# Fitting a minibinder to a DUF4440 protein

The target is a DUF4440 domain-containing protein from Erysipelotrichales, and the sequence shown may be a single domain of it. Its site is a stretch of β-strands bordered by loops, with both hydrophobic and polar side chains.

Target sequence: MYNTLLQLEKDFFKISKITDIIWLNDTLHDDFKEIGSSGLVFNKQDTMKALSSLKSNKEIAIYNFEFLNLKLDCWMVHYVTKDKNEMTYRTSIWLKEDRLKIIFHQATKLNGQHTLNES

The 67-residue minibinder meets this site with two helices and their connecting loop.

Starting design: MTEEEKVKEQLLKQIKNIFESGKELYEIADKYGLDSSFVDANMEEQIKIALEKMKEQLKQVKKEEEN

Computed backbone of the complex, before any changes:
């Protein structure tokens, strides 16, 4: 489960995955909500529009990846991403129905003082 | 806008995010029959992040004012 959830989170930073409308529609839960680092709340439709407009991969490293099983077929993940000098703390919730679908994501900007362990 | 006012504005944004994430996470917990203890833990971590950021930013503002 660790490697599966980690790869799914990595895939959201790949242009080849997020421009694949079928993959994106199947991976985002219909009830999906995201709270971005700017404080805006996006639903599934908003997120699909925003991701489909991206032009290039971000060079983002994932650190401190952790997961917790909340119940059968539900997981919460926490991790930190680093994009050059900007670090972001991230929380997601994944639900397994016919497949794994993300239902929640929150991004919170960090200052540069956190200890990082590569995942 | 002063540097102190920027720090206060950023804190208010983080408080809004904590409120919105708490609402969304409680709704998820209720809908899927989850124990809500993870919502409280997430809010505590977000509060910790907000306080650490404010504290560091205010230190920087005071340092710049002394120079």
């Amino acid at each position: 489960m660790y490697n599966t959830l980690l790869q799914l989170e990595k895939d959201f930073f790949k242009i080849s995955k997020i421009t694949d409308i079928i993959w994106l529609n199947d991976t985002l839960h219909d009830d999906f909500k995201e709270i971005g680092s700017s404080g805006l709340v996006f639903n599934k439709q908003d997120t699909m529009k925003a991701l489909s407009s991206l032009k290039s991969n971000k060079e983002i490293a994932i650190y401190n990846f952790e997961f917790l099983n909340l119940k059968l077929d539900c997981w919460m993940v926490h991790y930190v991403t680093k994009d050059k000098n900007e670090m972001t703390y991230r929380t997601s919730i994944w639900l397994k129905e016919d497949r794994l679908k993300i239902i929640f994501h929150q991004a919170t900007k960090l200052n540069g003082q956190h200890t990082l362990n590569e995942s | 806008m002063t540097e102190e006012e920027k720090v206060k504005e950023q804190l208010l944004k983080q408080i809004k995010n904590i409120f919105e994430s708490g609402k969304e996470l409680y709704e998820i917990a209720d809908k899927y029959g989850l124990d809500s203890s993870f919502v409280d833990a997430n809010m505590e971590e977000q509060i910790k992040i907000a306080l650490e950021k404010m504290k560091e930013q205010l230190k920087q503002v005071k340092k710049e004012e002394e120079n």

All structures and binding effects here are computational predictions, not measurements. Each variant is made from and compared with the current lead, initially the starting design. Mutations are always in the binder.

## 1. Position 56

Would a variant with E to N at position 56 be preferred over the current lead?

No, neither is predicted to bind better, so the lead stays. This helix 2 residue only grazes target N111 either way, which may be why losing its charge matters little.

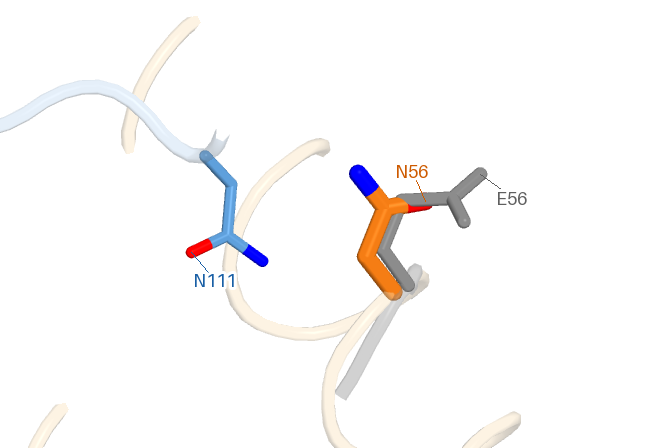
E to N at position 56 near target N111, with the old side chain gray, the new one orange and target residues blue. These views use one predicted model apiece and draw its polar contacts as dashes; the text counts only contacts that most of the models share.

## 2. Position 13

Does K to Y at position 13 make a better or a worse binder?

Neither; predicted binding stays comparable, and the lead is unchanged. From helix 1, lysine and tyrosine alike just brush target S38, so the ring finds little to rest against.

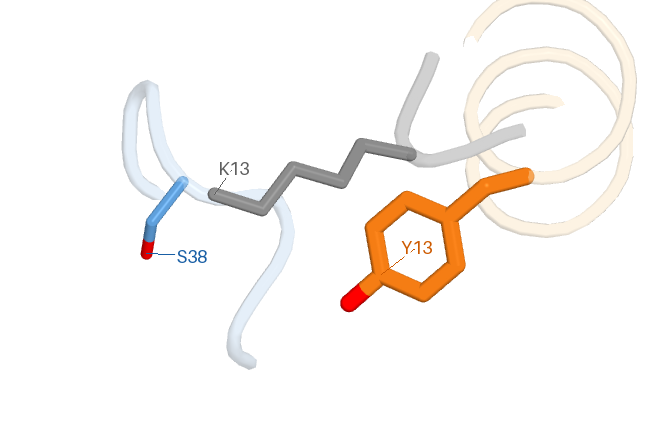
K to Y at position 13 near target S38.

## 3. Position 32

Does Y to F at position 32 tend to improve or spoil binding?

It seems to do neither in the model, and the lead stands. Removing this helix 1 hydroxyl turns a hydrogen bond with target H29 into simple packing. The ring still lies against target L95 and I103, and the backbone hydrogen bond to target K71 survives, suggesting that the hydroxyl is dispensable.

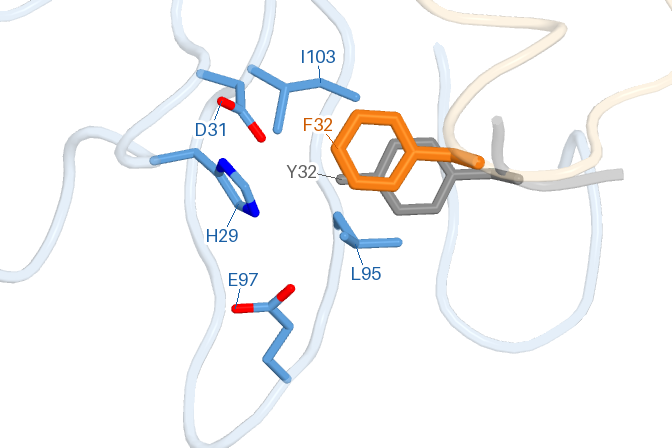
Y to F at position 32 among target H29, L95 and I103.

## 4. Positions 20 and 49

Suppose E to L at position 20, with I to K at position 49, is claimed to beat the current lead. Does the claim hold?

No, predicted binding is worse, and both mutations are dropped. On helix 1, leucine keeps glutamate's contact with target V41 and adds I35 and G39. On helix 2, lysine meets target Y89 and L110 as isoleucine does, while binder Q46 trades packing against target T108 for Y89. A charge may suit those hydrophobic neighbours poorly, but neither mutation is tested alone.

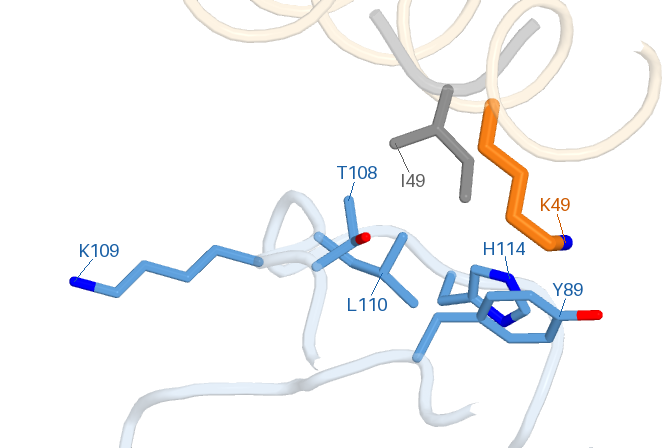
I to K at position 49 beside target Y89 and L110.

## 5. Position 28

Is the binder worse than the current lead after I to Q at position 28?

Yes, it is predicted to bind far worse, and the lead stays. Isoleucine on helix 1 nestles against target I93 and F104; with glutamine, the binder cannot be placed reliably. A polar amide probably fits this oily patch badly.

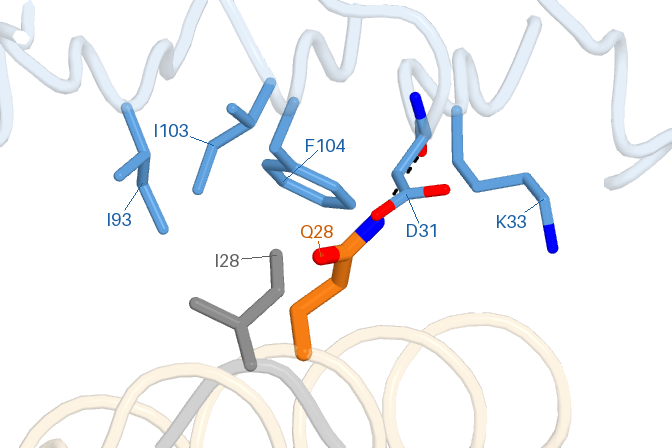
I to Q at position 28 near target I93, I103 and F104.

## 6. Positions 28 and 56

What are I to M at position 28 and E to P at position 56 likely to do to binding?

They are predicted to diminish it, so neither is kept. Methionine retains target I93 and F104 and also reaches I103, while proline loses the faint contact with target N111. Methionine's flexibility could cost something, as could proline's tendency to disrupt helices; the pair cannot separate these effects.

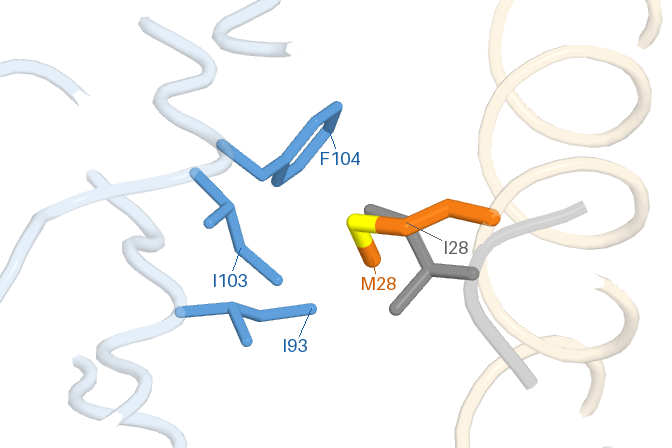
I to M at position 28 against target I93, I103 and F104.

## 7. Positions 24 and 25

Would a variant with E to K at position 24 and L to F at position 25 be preferred over the current lead?

No, the lead is predicted to bind far better and remains. In its helix 1, E24 forms a salt bridge with target K33 and touches F104, while L25 sits against target I93 and F104. The variant has no dependable placement. Lysine facing lysine, a crowding ring, or both could be responsible.

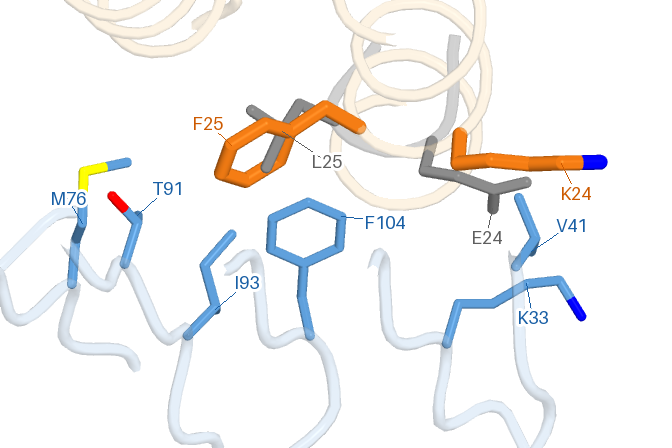
E to K at position 24 and L to F at position 25 near target K33, I93 and F104.

## 8. Positions 25 and 31

Do L to Y at position 25 and K to L at position 31 make a better or a worse binder?

A far worse one, by prediction, so the lead holds. How this variant would dock is uncertain. Tyrosine brings bulk and a hydroxyl to the spot beside target I93 and F104, and leucine cannot form the salt bridge from binder K31, on helix 1, to target D31. Either might contribute.

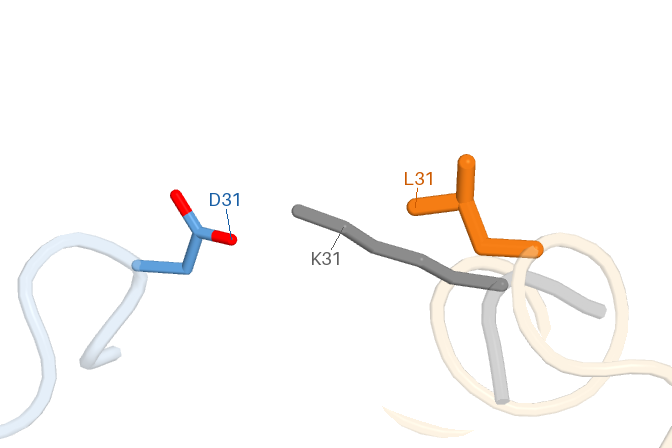
K to L at position 31 near target D31, with the variant laid onto the earlier design's pose.

## 9. Position 21

Does S to A at position 21 tend to improve or spoil binding?

It tends to improve predicted binding, and this variant becomes the current lead. Serine's hydrogen bond to target Q106 gives way to alanine's contact with target I35, and binder Q46 stops packing against target T108. Alanine favors helices and is easier to bury than serine, which plausibly outweighs those losses on helix 1.

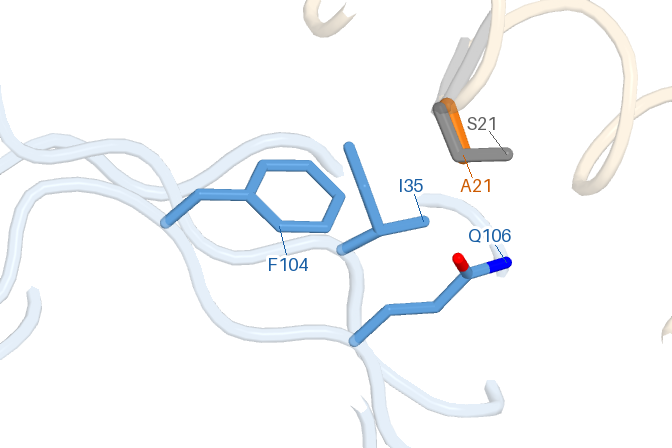
S to A at position 21 among target I35, F104 and Q106.

## 10. Position 56

Suppose E to N at position 56 is claimed to improve the current lead, which now carries A21. Does the claim hold?

No, predicted binding is about equal, and the mutation is left out. Glancing contacts shift from target N111 and Q113 to G112 and Q113, apparently too lightly to matter.

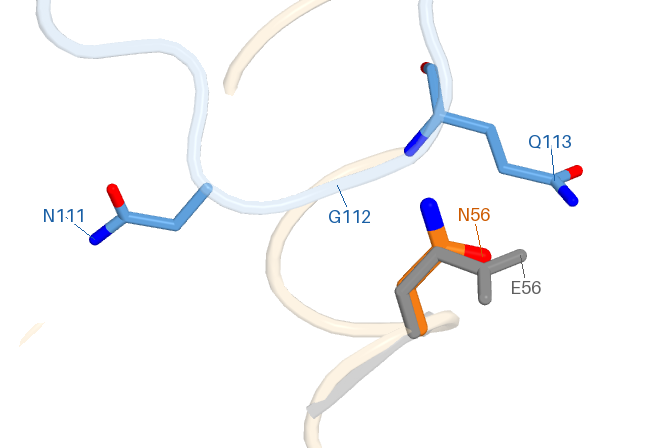
E to N at position 56 near target N111, G112 and Q113.

## 11. Positions 17 and 34

Is the binder worse than the current lead after N to A at position 17 and L to I at position 34?

No, it is predicted to bind better, and both mutations join the lead. On helix 1, asparagine's hydrogen bond to the backbone of target S37 disappears, and alanine only skims that region. In the binder's loop, isoleucine keeps target L70 and K71 but loses C74. Binder K16, E20 and A21 gain contact with target G39, V41 and F104 respectively, while binder N42 loses its hydrogen bond to target T91. Helix 1 may settle more closely, though neither mutation can be credited alone.

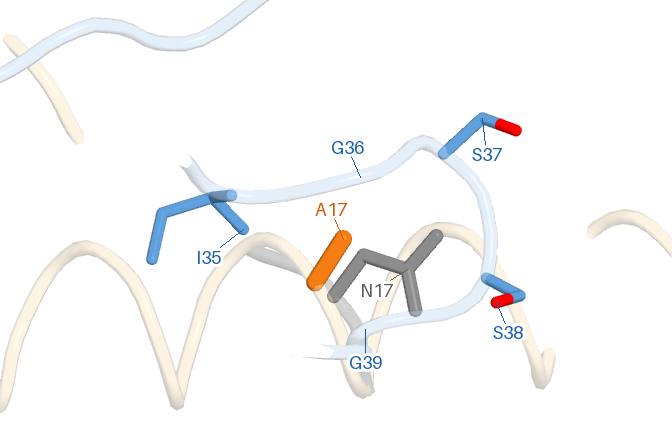
N to A at position 17 beside target I35, G36, S37, S38 and G39.

## 12. Position 31

What is K to P at position 31 likely to do to binding?

It is predicted to diminish it, so lysine stays. The salt bridge to target D31 vanishes, and proline makes no lasting target contact. Both the lost charge pair and strain in helix 1 are plausible causes.

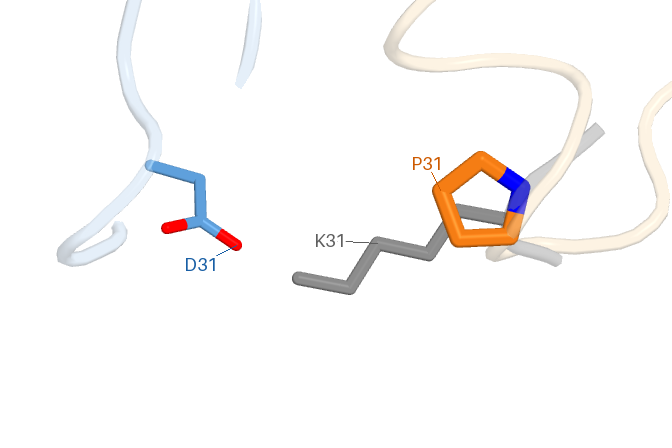
K to P at position 31 near target D31.

## 13. Position 42

Would a variant with N to M at position 42 be preferred over the current lead?

No, the lead is predicted to bind better and is retained. Asparagine on helix 2 touches target M76 and hydrogen-bonds to Q106. Methionine gives up both and leans on target T91, while helix 1 contacts rearrange. A compact polar side chain seems better matched here.

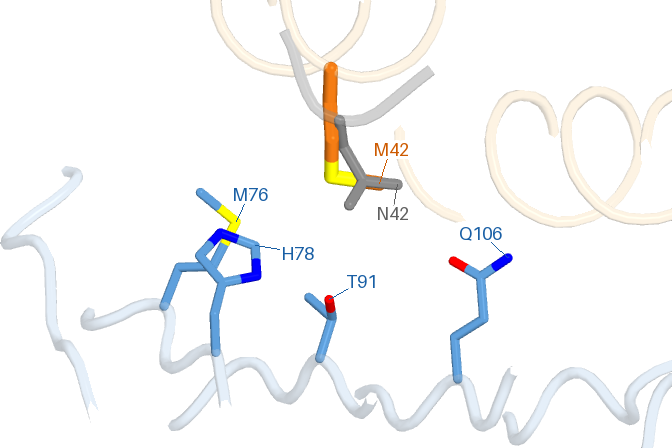
N to M at position 42 among target M76, T91 and Q106.

## 14. Position 25

Does L to Y at position 25, on its own, make a better or a worse binder?

A worse one in the model, so leucine stays. Tyrosine keeps target I93 and F104 and adds M76, but binder A21 and E24 both lose contact with target F104. The larger ring may nudge helix 1 out of position.

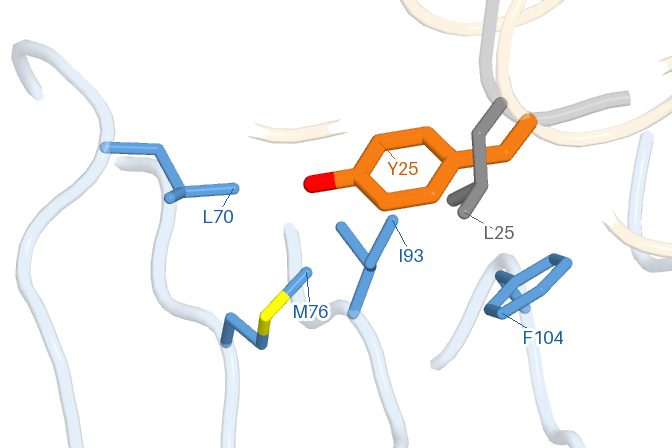
L to Y at position 25 among target M76, I93 and F104.

## 15. Positions 52 and 56

Do E to R at position 52 and E to D at position 56 tend to improve or spoil binding?

They are predicted to do neither, and the lead is unchanged. Both glutamates on helix 2 graze target N111. Arginine does likewise, and aspartate hydrogen-bonds to it. At this edge of the interface, such a bond may be little better than one to water.

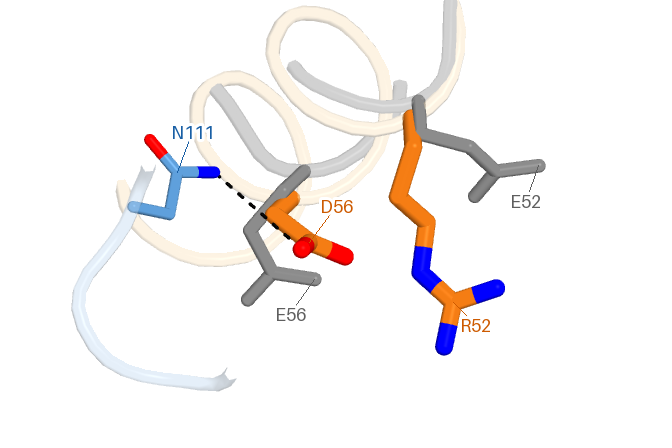
E to R at position 52 and E to D at position 56 near target N111.

## 16. Position 25

Suppose L to I at position 25 is claimed to beat the current lead. Does the claim hold?

No, predicted binding is worse, and leucine remains. Both isomers meet target I93 and F104, so these contacts do not explain the result. Elsewhere, binder N42 loses its hydrogen bond to target Q106, and binder K16 and E20 lose contacts. Together with the tyrosine result, this suggests that shape matters here as well as hydrophobicity.

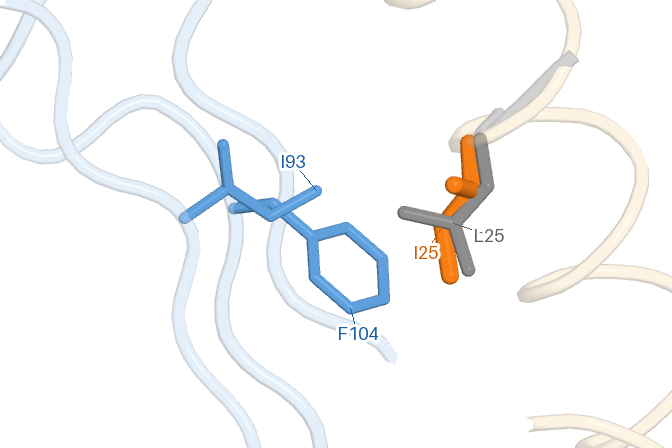
L to I at position 25 against target I93 and F104.

## 17. Position 56

Is the binder worse than the current lead after E to S at position 56?

No, it is predicted to bind about the same, and the lead stays. Serine turns a passing touch with target N111 into a hydrogen bond, which again appears to add little.

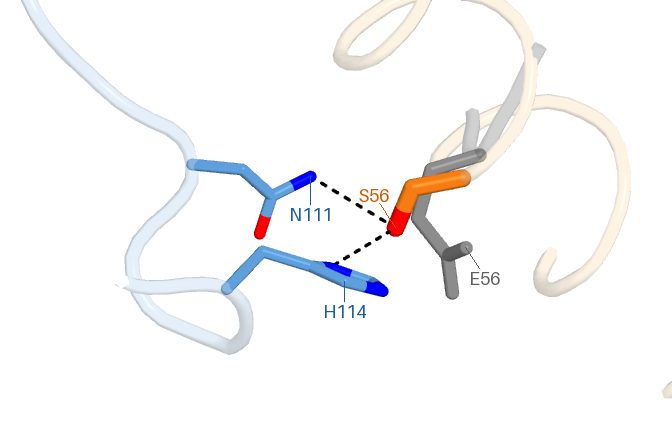
E to S at position 56 near target N111 and H114.

## 18. Position 46

What is Q to H at position 46 likely to do to binding?

It is predicted to enhance it, and the variant becomes the lead. Glutamine on helix 2 touches target Q106 and hydrogen-bonds to T108. Histidine lies against target Y89, Q106 and T108, with hydrogen bonds to T91, Q106 and T108. Binder N42 regains its bond to target T91, and binder Q14 bonds to the backbone of target K109, though some helix 1 packing is lost. A flat, polar ring seems to suit this mixed aromatic and polar surface.

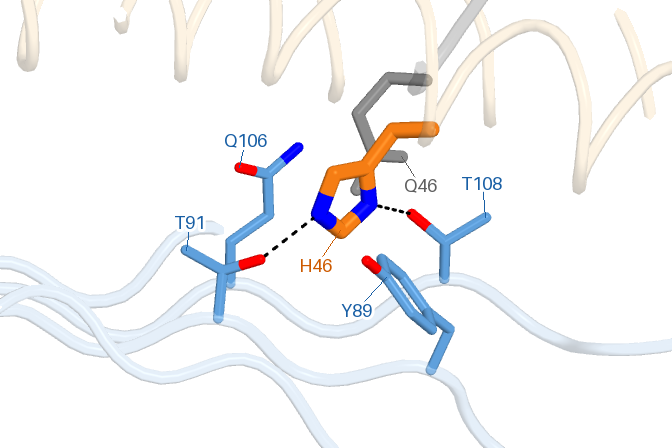
Q to H at position 46 among target Y89, T91, Q106 and T108.

## The resulting design

The best design carries N to A at position 17, S to A at position 21, L to I at position 34 and Q to H at position 46. It is predicted to bind far better than the starting design, with a confidently modelled interface.

Final design: MTEEEKVKEQLLKQIKAIFEAGKELYEIADKYGIDSSFVDANMEEHIKIALEKMKEQLKQVKKEEEN

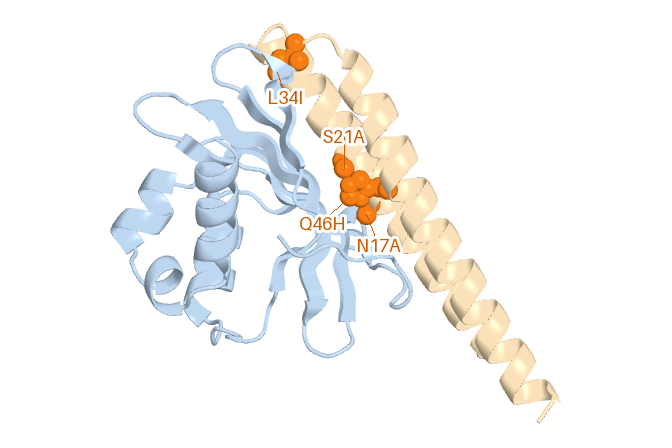
The whole final complex, with the target pale blue, the binder pale orange and side chains that differ from the start as orange spheres.

## What this target wants from a binder

The predictions favor a closely fitted hydrophobic core around target I93 and F104, with leucine at binder position 25, isoleucine at 28 and a small alanine at 21. Beside it, position 32 accepts tyrosine or phenylalanine. Binder F38 and I49 also supply hydrophobic contacts, though neither is tested alone, and A17 and I34 are favored only as a pair.

Around target T91, Q106 and T108, the predictions favor hydrogen-bonding side chains: asparagine at binder position 42 and histidine at 46. They also support keeping the salt bridges from binder E24 to target K33 and from binder K31 to target D31, although no variant cleanly isolates either charge.

The mutations to avoid, by these predictions, are an aromatic or β-branched residue at binder position 25, glutamine at 28, proline at 31 and methionine at 42. The polar replacements tried at peripheral positions 13, 52 and 56 offer no computed gain, even when they add a hydrogen bond.